The binder, a nanobody, covered a helical face and the neighbouring strands of an ABM domain-containing protein from Gammaproteobacteria. Every structure and binding effect described here was predicted by computation, not measured.

Target sequence: MIIVKGSFPIKEDEQPDALALVQALASASRGERGCLAYEVYLQADAPRVIMVWQQWSNLDALEIHFGSEHVGAFLDAIPDMIDGDVTSARFDVSSMDGDPIVEEVGEIVPMVLADNIILH

Starting nanobody: QVKLEESGGGLVQAGGSLRLSCAASERSPIRLTTAWFRQAPGAEREFVAVIPWLDGRTYYADSVKGRFTISRDNAKVTVYLQMNNLKREDTAVYFCAVPLGFSITTNPEYYDYWGQGTQVTVSS

Structure prediction before any mutation:
């Protein structure tokens, strides 16, 4: 499983339009095979910063995502709205090959579900 | 699947110039962040330059700043590395790389697609 976190600092006067673009991207991405989650957040202390939290089943699904028409449309529309550094973090959950101890997702995996997965 | 192909390497005299090219064979994901790395024999792979998908924010290693220029040809979706005033210490295999994401980083571990590399040899 692959987790991706992205942060997009937006020009103050562009924030509503940028949020609409990110929500359109998220909506289209949720329909993709292997997209397990695609969530949009605002930074509580700086709501001009839009955060995206993504979960993908494998690397092939993520590759297809970045080749998609809706990612292309997003990349064409968003650059003029950016005000600051775009950051992205990717976490590979490769130690989940029957091991529930990986906590690289940026939050605690539900331990009850992890135990059930292990026990089969 | 994304495939990257470097070209333009070769033998050049010190003080000379070369232009490297990085082309994607499919899907044109090159509009994402693209970086150049290099590896000399017996050394670890080191960062050279990056052009983010934002186009206005190129980054260079201190050792090449002012001599190397990274650029993108939007007509062909090719990334270039113009290398001027080449020095013997620039001798290496040069790799282009693309991450699956929006990261701008000097750390090669965040890059998912790599070309096979092109040899640059600076003589004298």
């Amino acid at each position: 499983m692959i987790i991706v976190k992205g942060s997009f600092p937006i020009k103050e006067d562009e924030q509503p339009d940028a949020l609409a673009l990110v929500q359109a991207l998220a909506s289209a991405s949720r329909g993709e095979r292997g997209c397990l989650a695609y969530e949009v957040y605002l930074q509580a202390d700086a709501p001009r910063v839009i955060m995206v939290w993504q979960q993908w089943s494998n690397l092939d699904a993520l590759e297809i995502h970045f080749g998609s028409e809706h990612v292309g449309a997003f990349l064409d529309a968003i650059p003029d709205m950016i005000d600051g550094d775009v950051t992205s973090a990717r976490f590979d959950v490769s130690s989940m090959d029957g091991d529930p101890i990986v906590e690289e997702v940026g939050e605690i995996v539900p331990m009850v579900l992890a135990d059930n997965i292990i026990l089969h | 699947q994304v495939k990257l192909e470097e070209s333009g390497g070769g033998l050049v005299q010190a003080g000379g110039s070369l232009r490297l090219s990085c082309a994607a064979s499919e899907r044109s994901p090159i509009r994402l962040t693209t970086a150049w790395f290099r590896q000399a024999p017996g050394a670890e792979r080191e960062f050279v330059a990056v052009i983010p998908w934002l186009d206005g924010r190129t980054y260079y290693a201190d050792s090449v700043k002012g001599r190397f220029t990274i650029s993108r040809d939007n007509a062909k979706v090719t990334v270039y590395l113009q290398m001027n005033n080449l020095k013997r210490e620039d001798t290496a295999v040069y790799f282009c790389a693309v991450p699956l994401g929006f990261s701008i980083t000097t750390n090669p571990e965040y890059y998912d697609y790599w070309g096979q590399g092109t040899q640059v040899t600076v003589s004298s």

Numbering runs sequentially along each chain and follows no antibody scheme. Each variant was made from, and compared with, the best design so far, called the template. All swaps were in the binder.

The first variant carried Leu32Phe in CDR1, where leucine lay against target Phe66. It was predicted to engage the target about as strongly as the template, which was retained. The ring kept Phe66 and reached target Leu75, but the extra hydrophobic contact brought no evident gain.

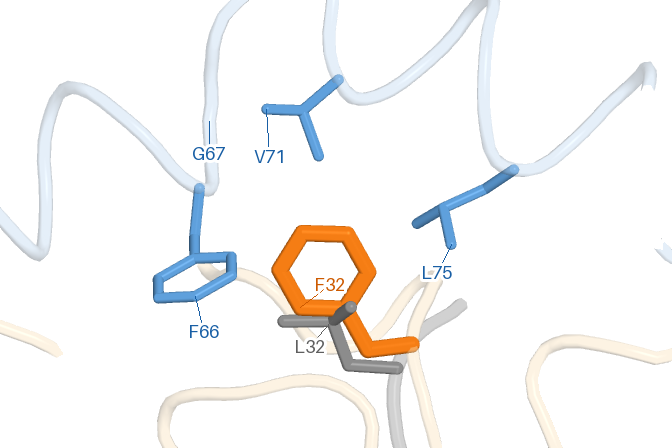
Leu32Phe near target Phe66 and Leu75, with the old side chain gray, the new one orange and target residues blue. Only one of the repeated predictions is pictured each time, with dashes for its possible hydrogen bonds; only those that persist from model to model count as bonds in the text.

Phe102Ser and Asp112Glu were combined in CDR3. Phe102 had nestled among target Phe8, Phe66, Phe74 and Leu75, while Asp112 formed a salt bridge with target Arg90. Predicted binding fell sharply, and the pair was dropped. No reliable pose emerged. Removing a ring from a hydrophobic cluster was a plausible cause, but the swaps were not separated.

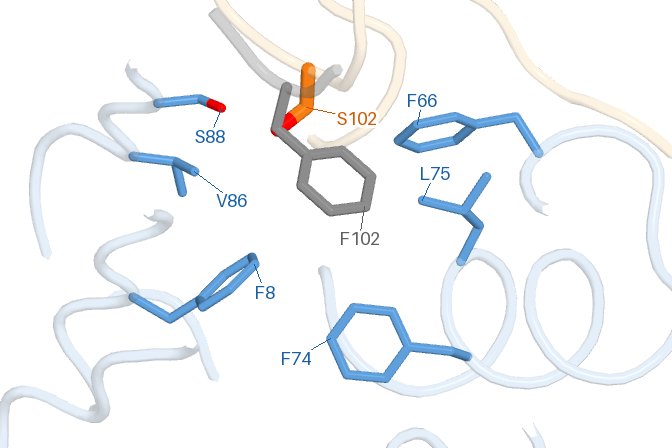
Phe102Ser, laid onto the template's pose, with target Phe8, Phe66, Phe74 and Leu75.

Phe102His placed a different ring at that same cluster. Computed affinity went down, and the swap was rejected. The pose was again uncertain, but histidine is smaller and more polar than phenylalanine and probably suited these oily surroundings less well.

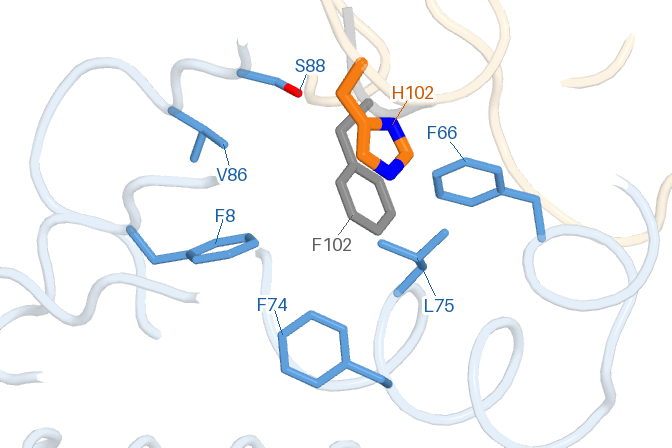
Phe102His with target Phe8, Phe66, Phe74 and Leu75.

Asp112Trp replaced the salt-bridge partner of target Arg90. Set against the template, this variant was a weaker predicted binder and was discarded. It could not be placed with confidence, so lost charge and added bulk both remained possible explanations.

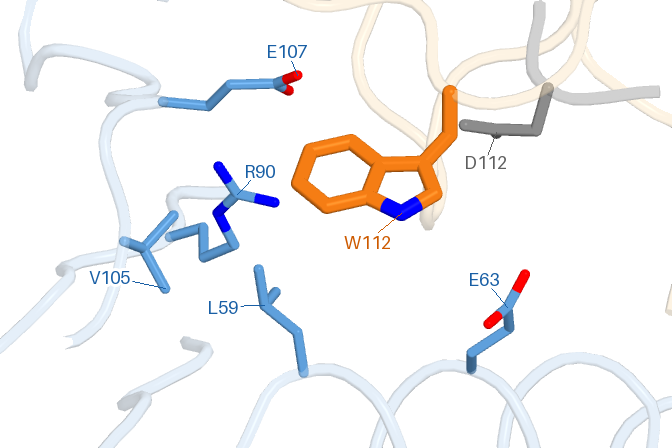
Asp112Trp with target Leu59, Glu63 and Arg90.

Asp112Tyr removed the same acidic partner of Arg90. The model suggested little effect on binding, and the template stood. In a shifted pose, tyrosine lay against target Glu63 and hydrogen-bonded to it, while binder Phe102 exchanged target Phe66 and Phe74 for Ser88. The new contacts may have offset the lost bridge.

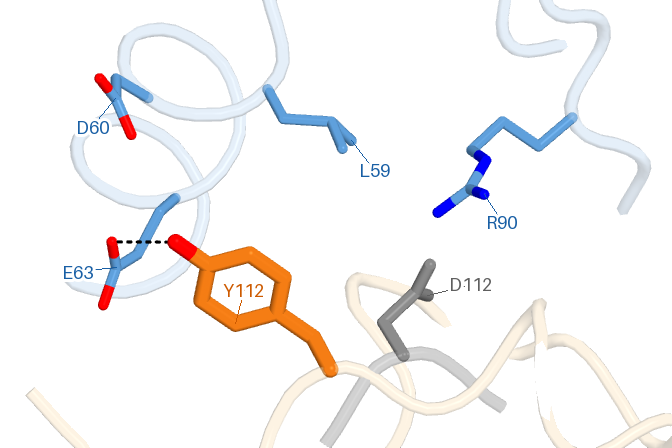
Asp112Tyr with target Leu59, Glu63 and Arg90.

Arg57Glu reversed a CDR2 charge that only grazed target Gly84 and Asp85. The variant was expected to bind about as strongly as the template and was not adopted. Glutamate found no lasting partner. The pose shifted, with binder Leu54 gaining target Val86 while Leu32 lost target Phe66 and Phe102 lost target Phe74.

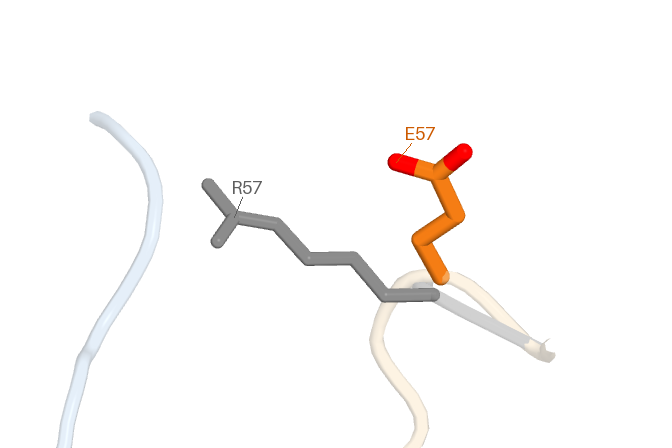
Arg57Glu, with the old binder laid onto the new pose and no target residue close enough to draw.

Arg57Ile put a hydrophobic side chain at the same lightly engaged position. Predicted binding moved in neither direction, leaving the template unchanged. The pose shifted again and isoleucine made no steady contact, suggesting that position 57 contributed little in this design.

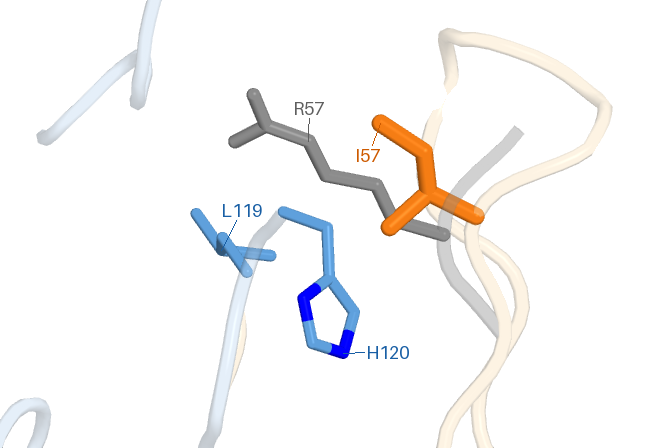
Arg57Ile, with the old binder laid onto the new pose, and target Leu119 and His120.

Pro52Asn in CDR2 was paired with Gly101Asn in CDR3. The proline had no stable target contact, and the glycine merely brushed target Phe66. Computed affinity rose greatly, and this variant became the template. Asn52 hydrogen-bonded to the backbone of target Val86, and Asn101 rested against target Ser88. As the binder resettled, its Leu54 took over target Phe8 and Val86 from Trp53, gained target Leu75 and left Ile82. A better fit along the target's strand edge may explain the gain, though neither swap could be credited alone.

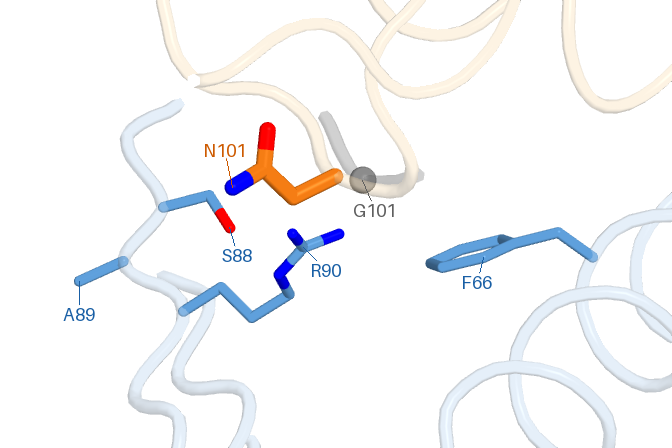
Gly101Asn with target Phe66, Ser88 and Arg90.

Asp55Val and Tyr113Phe came next. Asp55 hydrogen-bonded to the backbone of target Val86, despite lying near the like-charged Asp85, and Tyr113 hydrogen-bonded to target Glu63. The variant was a far weaker predicted binder than the template and was dropped. Val55 touched target Ile82 instead, and Phe113 still met Glu63 but had no hydroxyl to bond with. Binder Asn52 and Arg57 also lost their bonds to the Val86 backbone. Together, these polar losses probably outweighed a new backbone bond from binder Phe102 to target Ser88.

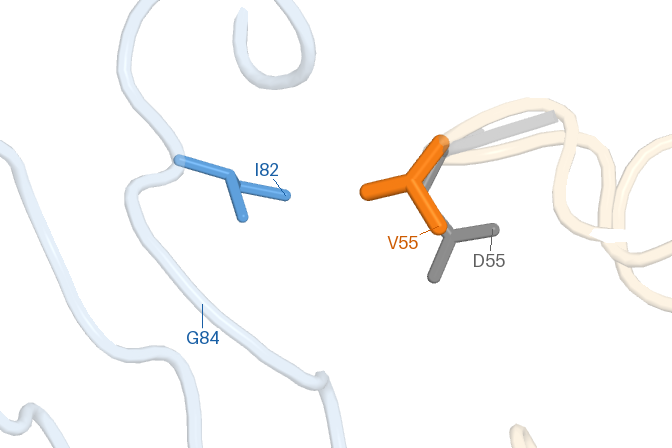
Asp55Val, with the old binder laid onto the new pose, and target Ile82 and Gly84.

Leu32Phe was then combined with Ser103Ala. Leu32 now touched target Phe66 and Leu75, and Ser103 hydrogen-bonded to the backbone of target Ser88. The model indicated diminished binding, so neither swap was kept. Phe32 preserved the leucine's contacts, whereas Ala103 only skimmed Ser88. The missing hydroxyl was the likelier cause, although Leu32Phe had been neutral only on the earlier template.

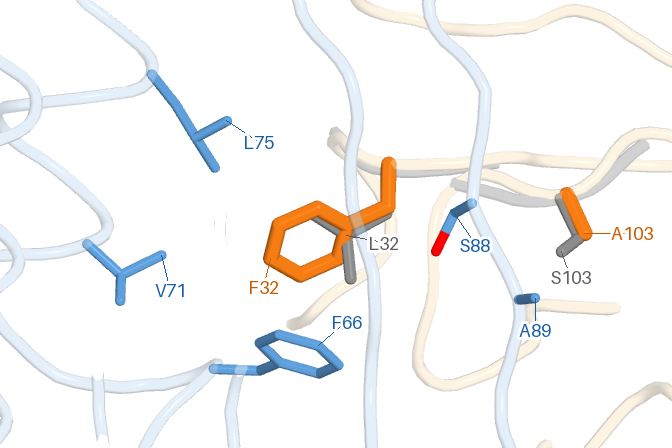
Leu32Phe and Ser103Ala with target Phe66, Leu75 and Ser88.

Ser28Asn altered a CDR1 residue with no persistent target contact. The variant was predicted to bind about as strongly as the template, which stayed in place. Asparagine hydrogen-bonded to the backbone of target Phe66 and Ser68 and touched Leu75. These contacts did not explain the lack of improvement.

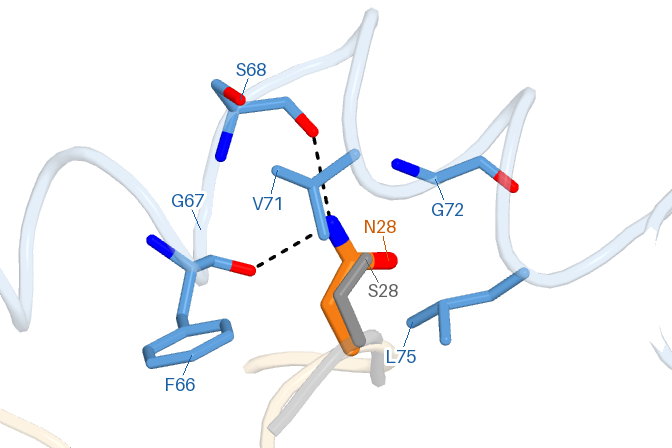
Ser28Asn with target Phe66, Ser68 and Leu75.

Asp112Glu, now alone, lengthened the side chain paired with target Arg90. Predicted binding dropped steeply, and the swap was rejected. The salt bridge survived, but binder Leu32 and Leu54 both lost target Leu75. Accommodating the longer acid may have disturbed the fit elsewhere. This result also cautioned against blaming the earlier double variant's decline on Phe102Ser alone.

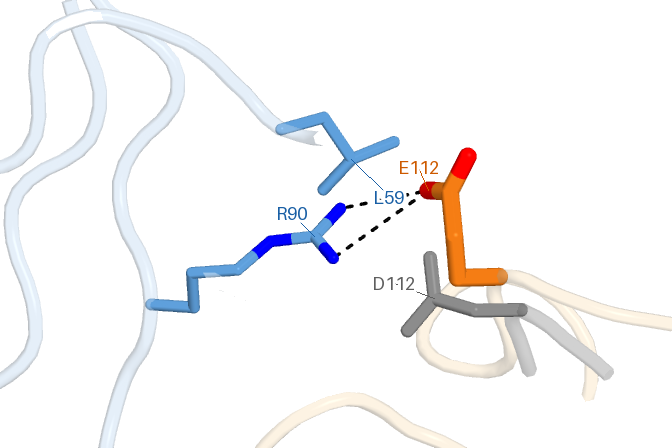
Asp112Glu with target Leu59 and Arg90.

Pro29Val changed a CDR1 residue that leaned on target Phe66. Computed affinity was essentially flat, and the template was retained. Valine held the same contact, apparently an adequate substitute, although binder Leu32 lost target Leu75 and the backbone of binder Val2 lost a hydrogen bond to target Glu63.

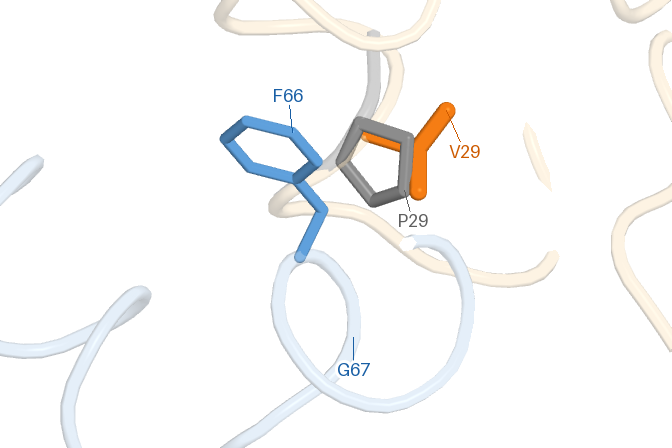
Pro29Val with target Phe66 and Gly67.

Pro29Phe put an aromatic ring in place of the same proline beside Phe66. This variant was a stronger predicted binder and became the template. Phenylalanine spanned target Glu63 and Phe66. Since it incurred the same losses elsewhere as valine, its wider coverage of the helix probably made the difference.

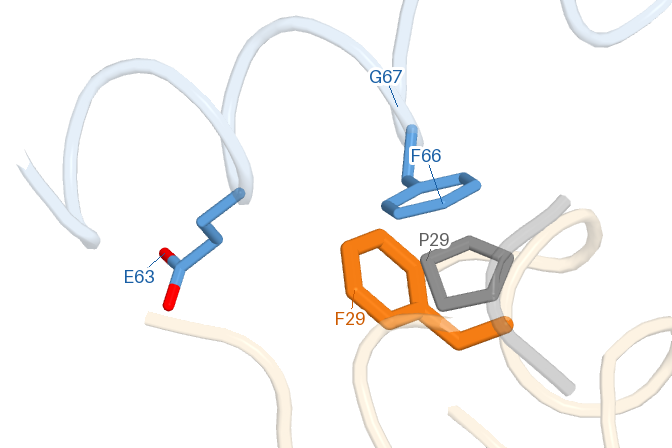
Pro29Phe with target Glu63, Phe66 and Gly67.

Arg57Met replaced an arginine that by now formed a salt bridge with target Asp85 and hydrogen-bonded to the Val86 backbone. According to the model, binding likely weakened, and the swap was discarded. Methionine still touched Asp85 but made neither polar interaction, and binder Asn52 lost its bond to Val86. Position 57, tolerant in the starting design, seemed to matter once its arginine was engaged.

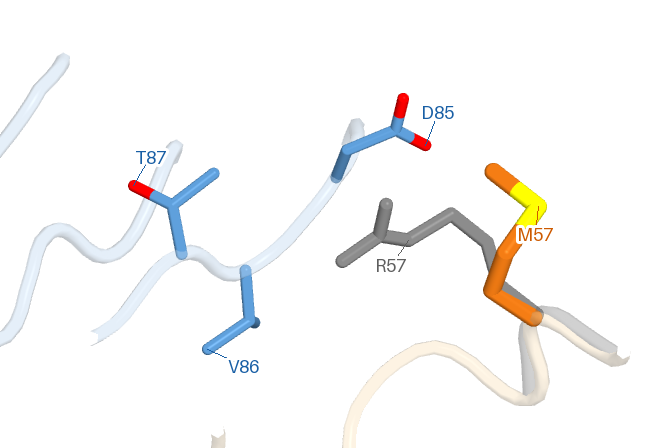
Arg57Met with target Asp85, Val86 and Thr87.

Ser28Asn was repeated on the Phe29 template, where serine lightly touched target Phe66, Gly72 and Leu75. The variant was predicted to engage the target more strongly and became the template. Asparagine made the same contacts as before, but now binder Phe29 gained target Gly67 and Leu32 regained target Leu75, although Leu54 lost it. Asn28 and Phe29 may have seated CDR1 together, which would explain why the swap had been neutral beside proline.

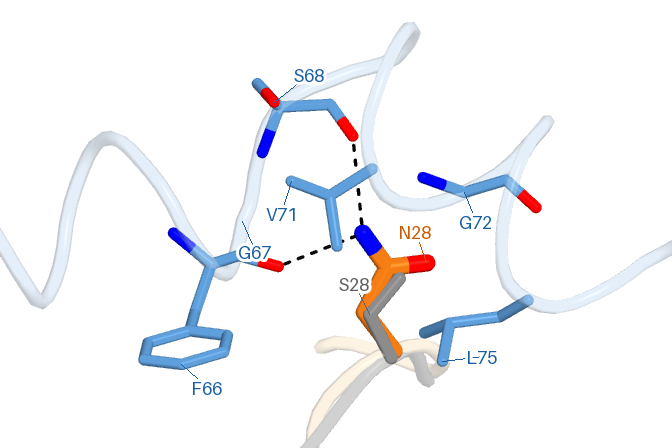
Ser28Asn with target Phe66, Gly67, Ser68 and Leu75.

Leu100Tyr enlarged a CDR3 residue lying against target Leu62, Glu63 and Phe66. Predicted binding moved downward, and leucine was kept. Tyrosine added target Leu59, and binder Phe102 gained a backbone bond to target Ser88, but binder Leu32 lost target Leu75. The bulkier side chain may have unsettled CDR1, though the contacts gave no clear answer.

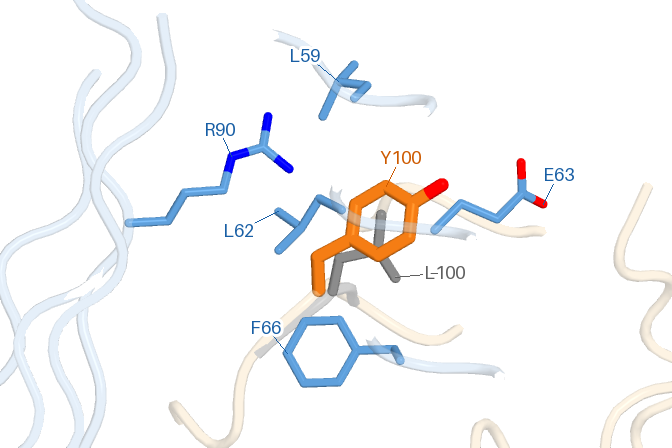
Leu100Tyr with target Leu59, Leu62, Glu63 and Phe66.

Asn28Tyr and Asp55Trp replaced two residues that hydrogen-bonded to the target backbone, Asn28 at Phe66 and Ser68 and Asp55 at Val86. Computed affinity fell heavily, and the pair was rejected. Tyr28 lay against target Gly72, Trp55 hardly reached target Pro79, and the backbone bonds were gone. Bulky rings apparently could not replace the short polar side chains, but each swap's share was unresolved.

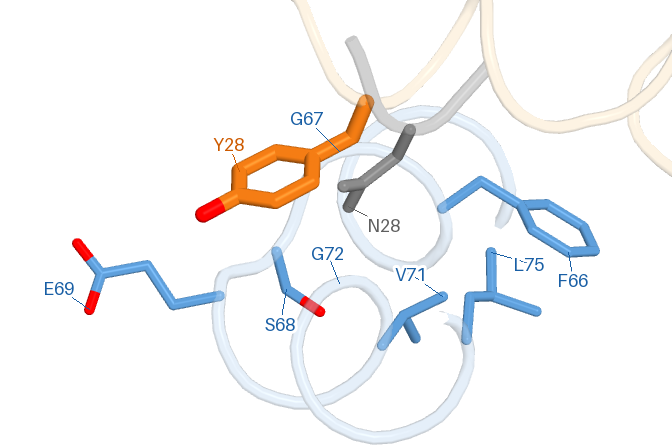
Asn28Tyr with target Phe66, Ser68, Gly72 and Leu75.

The best design carried Ser28Asn, Pro29Phe, Pro52Asn and Gly101Asn. It had a confidently modelled interface and was predicted to bind far better than the starting nanobody.

Final sequence: QVKLEESGGGLVQAGGSLRLSCAASERNFIRLTTAWFRQAPGAEREFVAVINWLDGRTYYADSVKGRFTISRDNAKVTVYLQMNNLKREDTAVYFCAVPLNFSITTNPEYYDYWGQGTQVTVSS

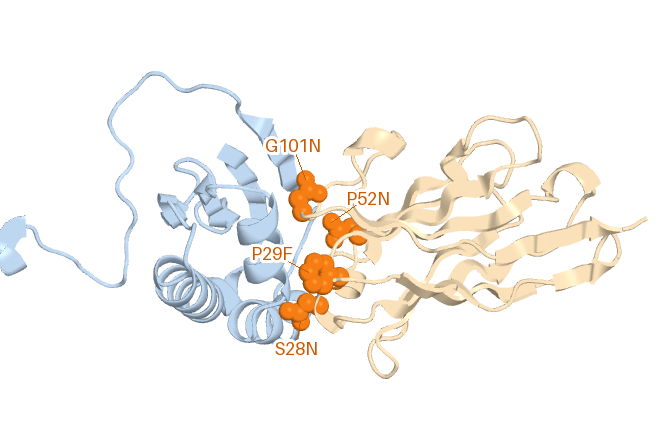
The final complex, with the target pale blue, the binder pale orange and side chains that differ from the start as orange spheres.

The predictions favored hydrophobic cover over target Phe8, Phe66, Leu75 and their neighbours, supplied by binder Phe29, Leu32, Leu54, Leu100 and Phe102. Around that core they favored polar side chains: Asn28 bonding to the backbone at target Phe66 and Ser68, Asp55 and Arg57 to the backbone at target Val86, and Tyr113 to target Glu63. Binder Arg31, Arg57 and Asp112 paired with target Asp76, Asp85 and Arg90, respectively. Asn52 and Asn101 were favored as a pair, although only Asn101 kept a steady contact in the final model.

The predictions argued against polar replacements for Phe102, tyrosine at 100, glutamate or tryptophan at 112, and methionine in place of an engaged Arg57. Variants that removed hydrogen-bonding groups at 28, 55, 103 or 113 also fared worse, though only combinations were tested. Added contacts alone did not ensure a predicted gain, and a swap that was neutral on one template could matter on another.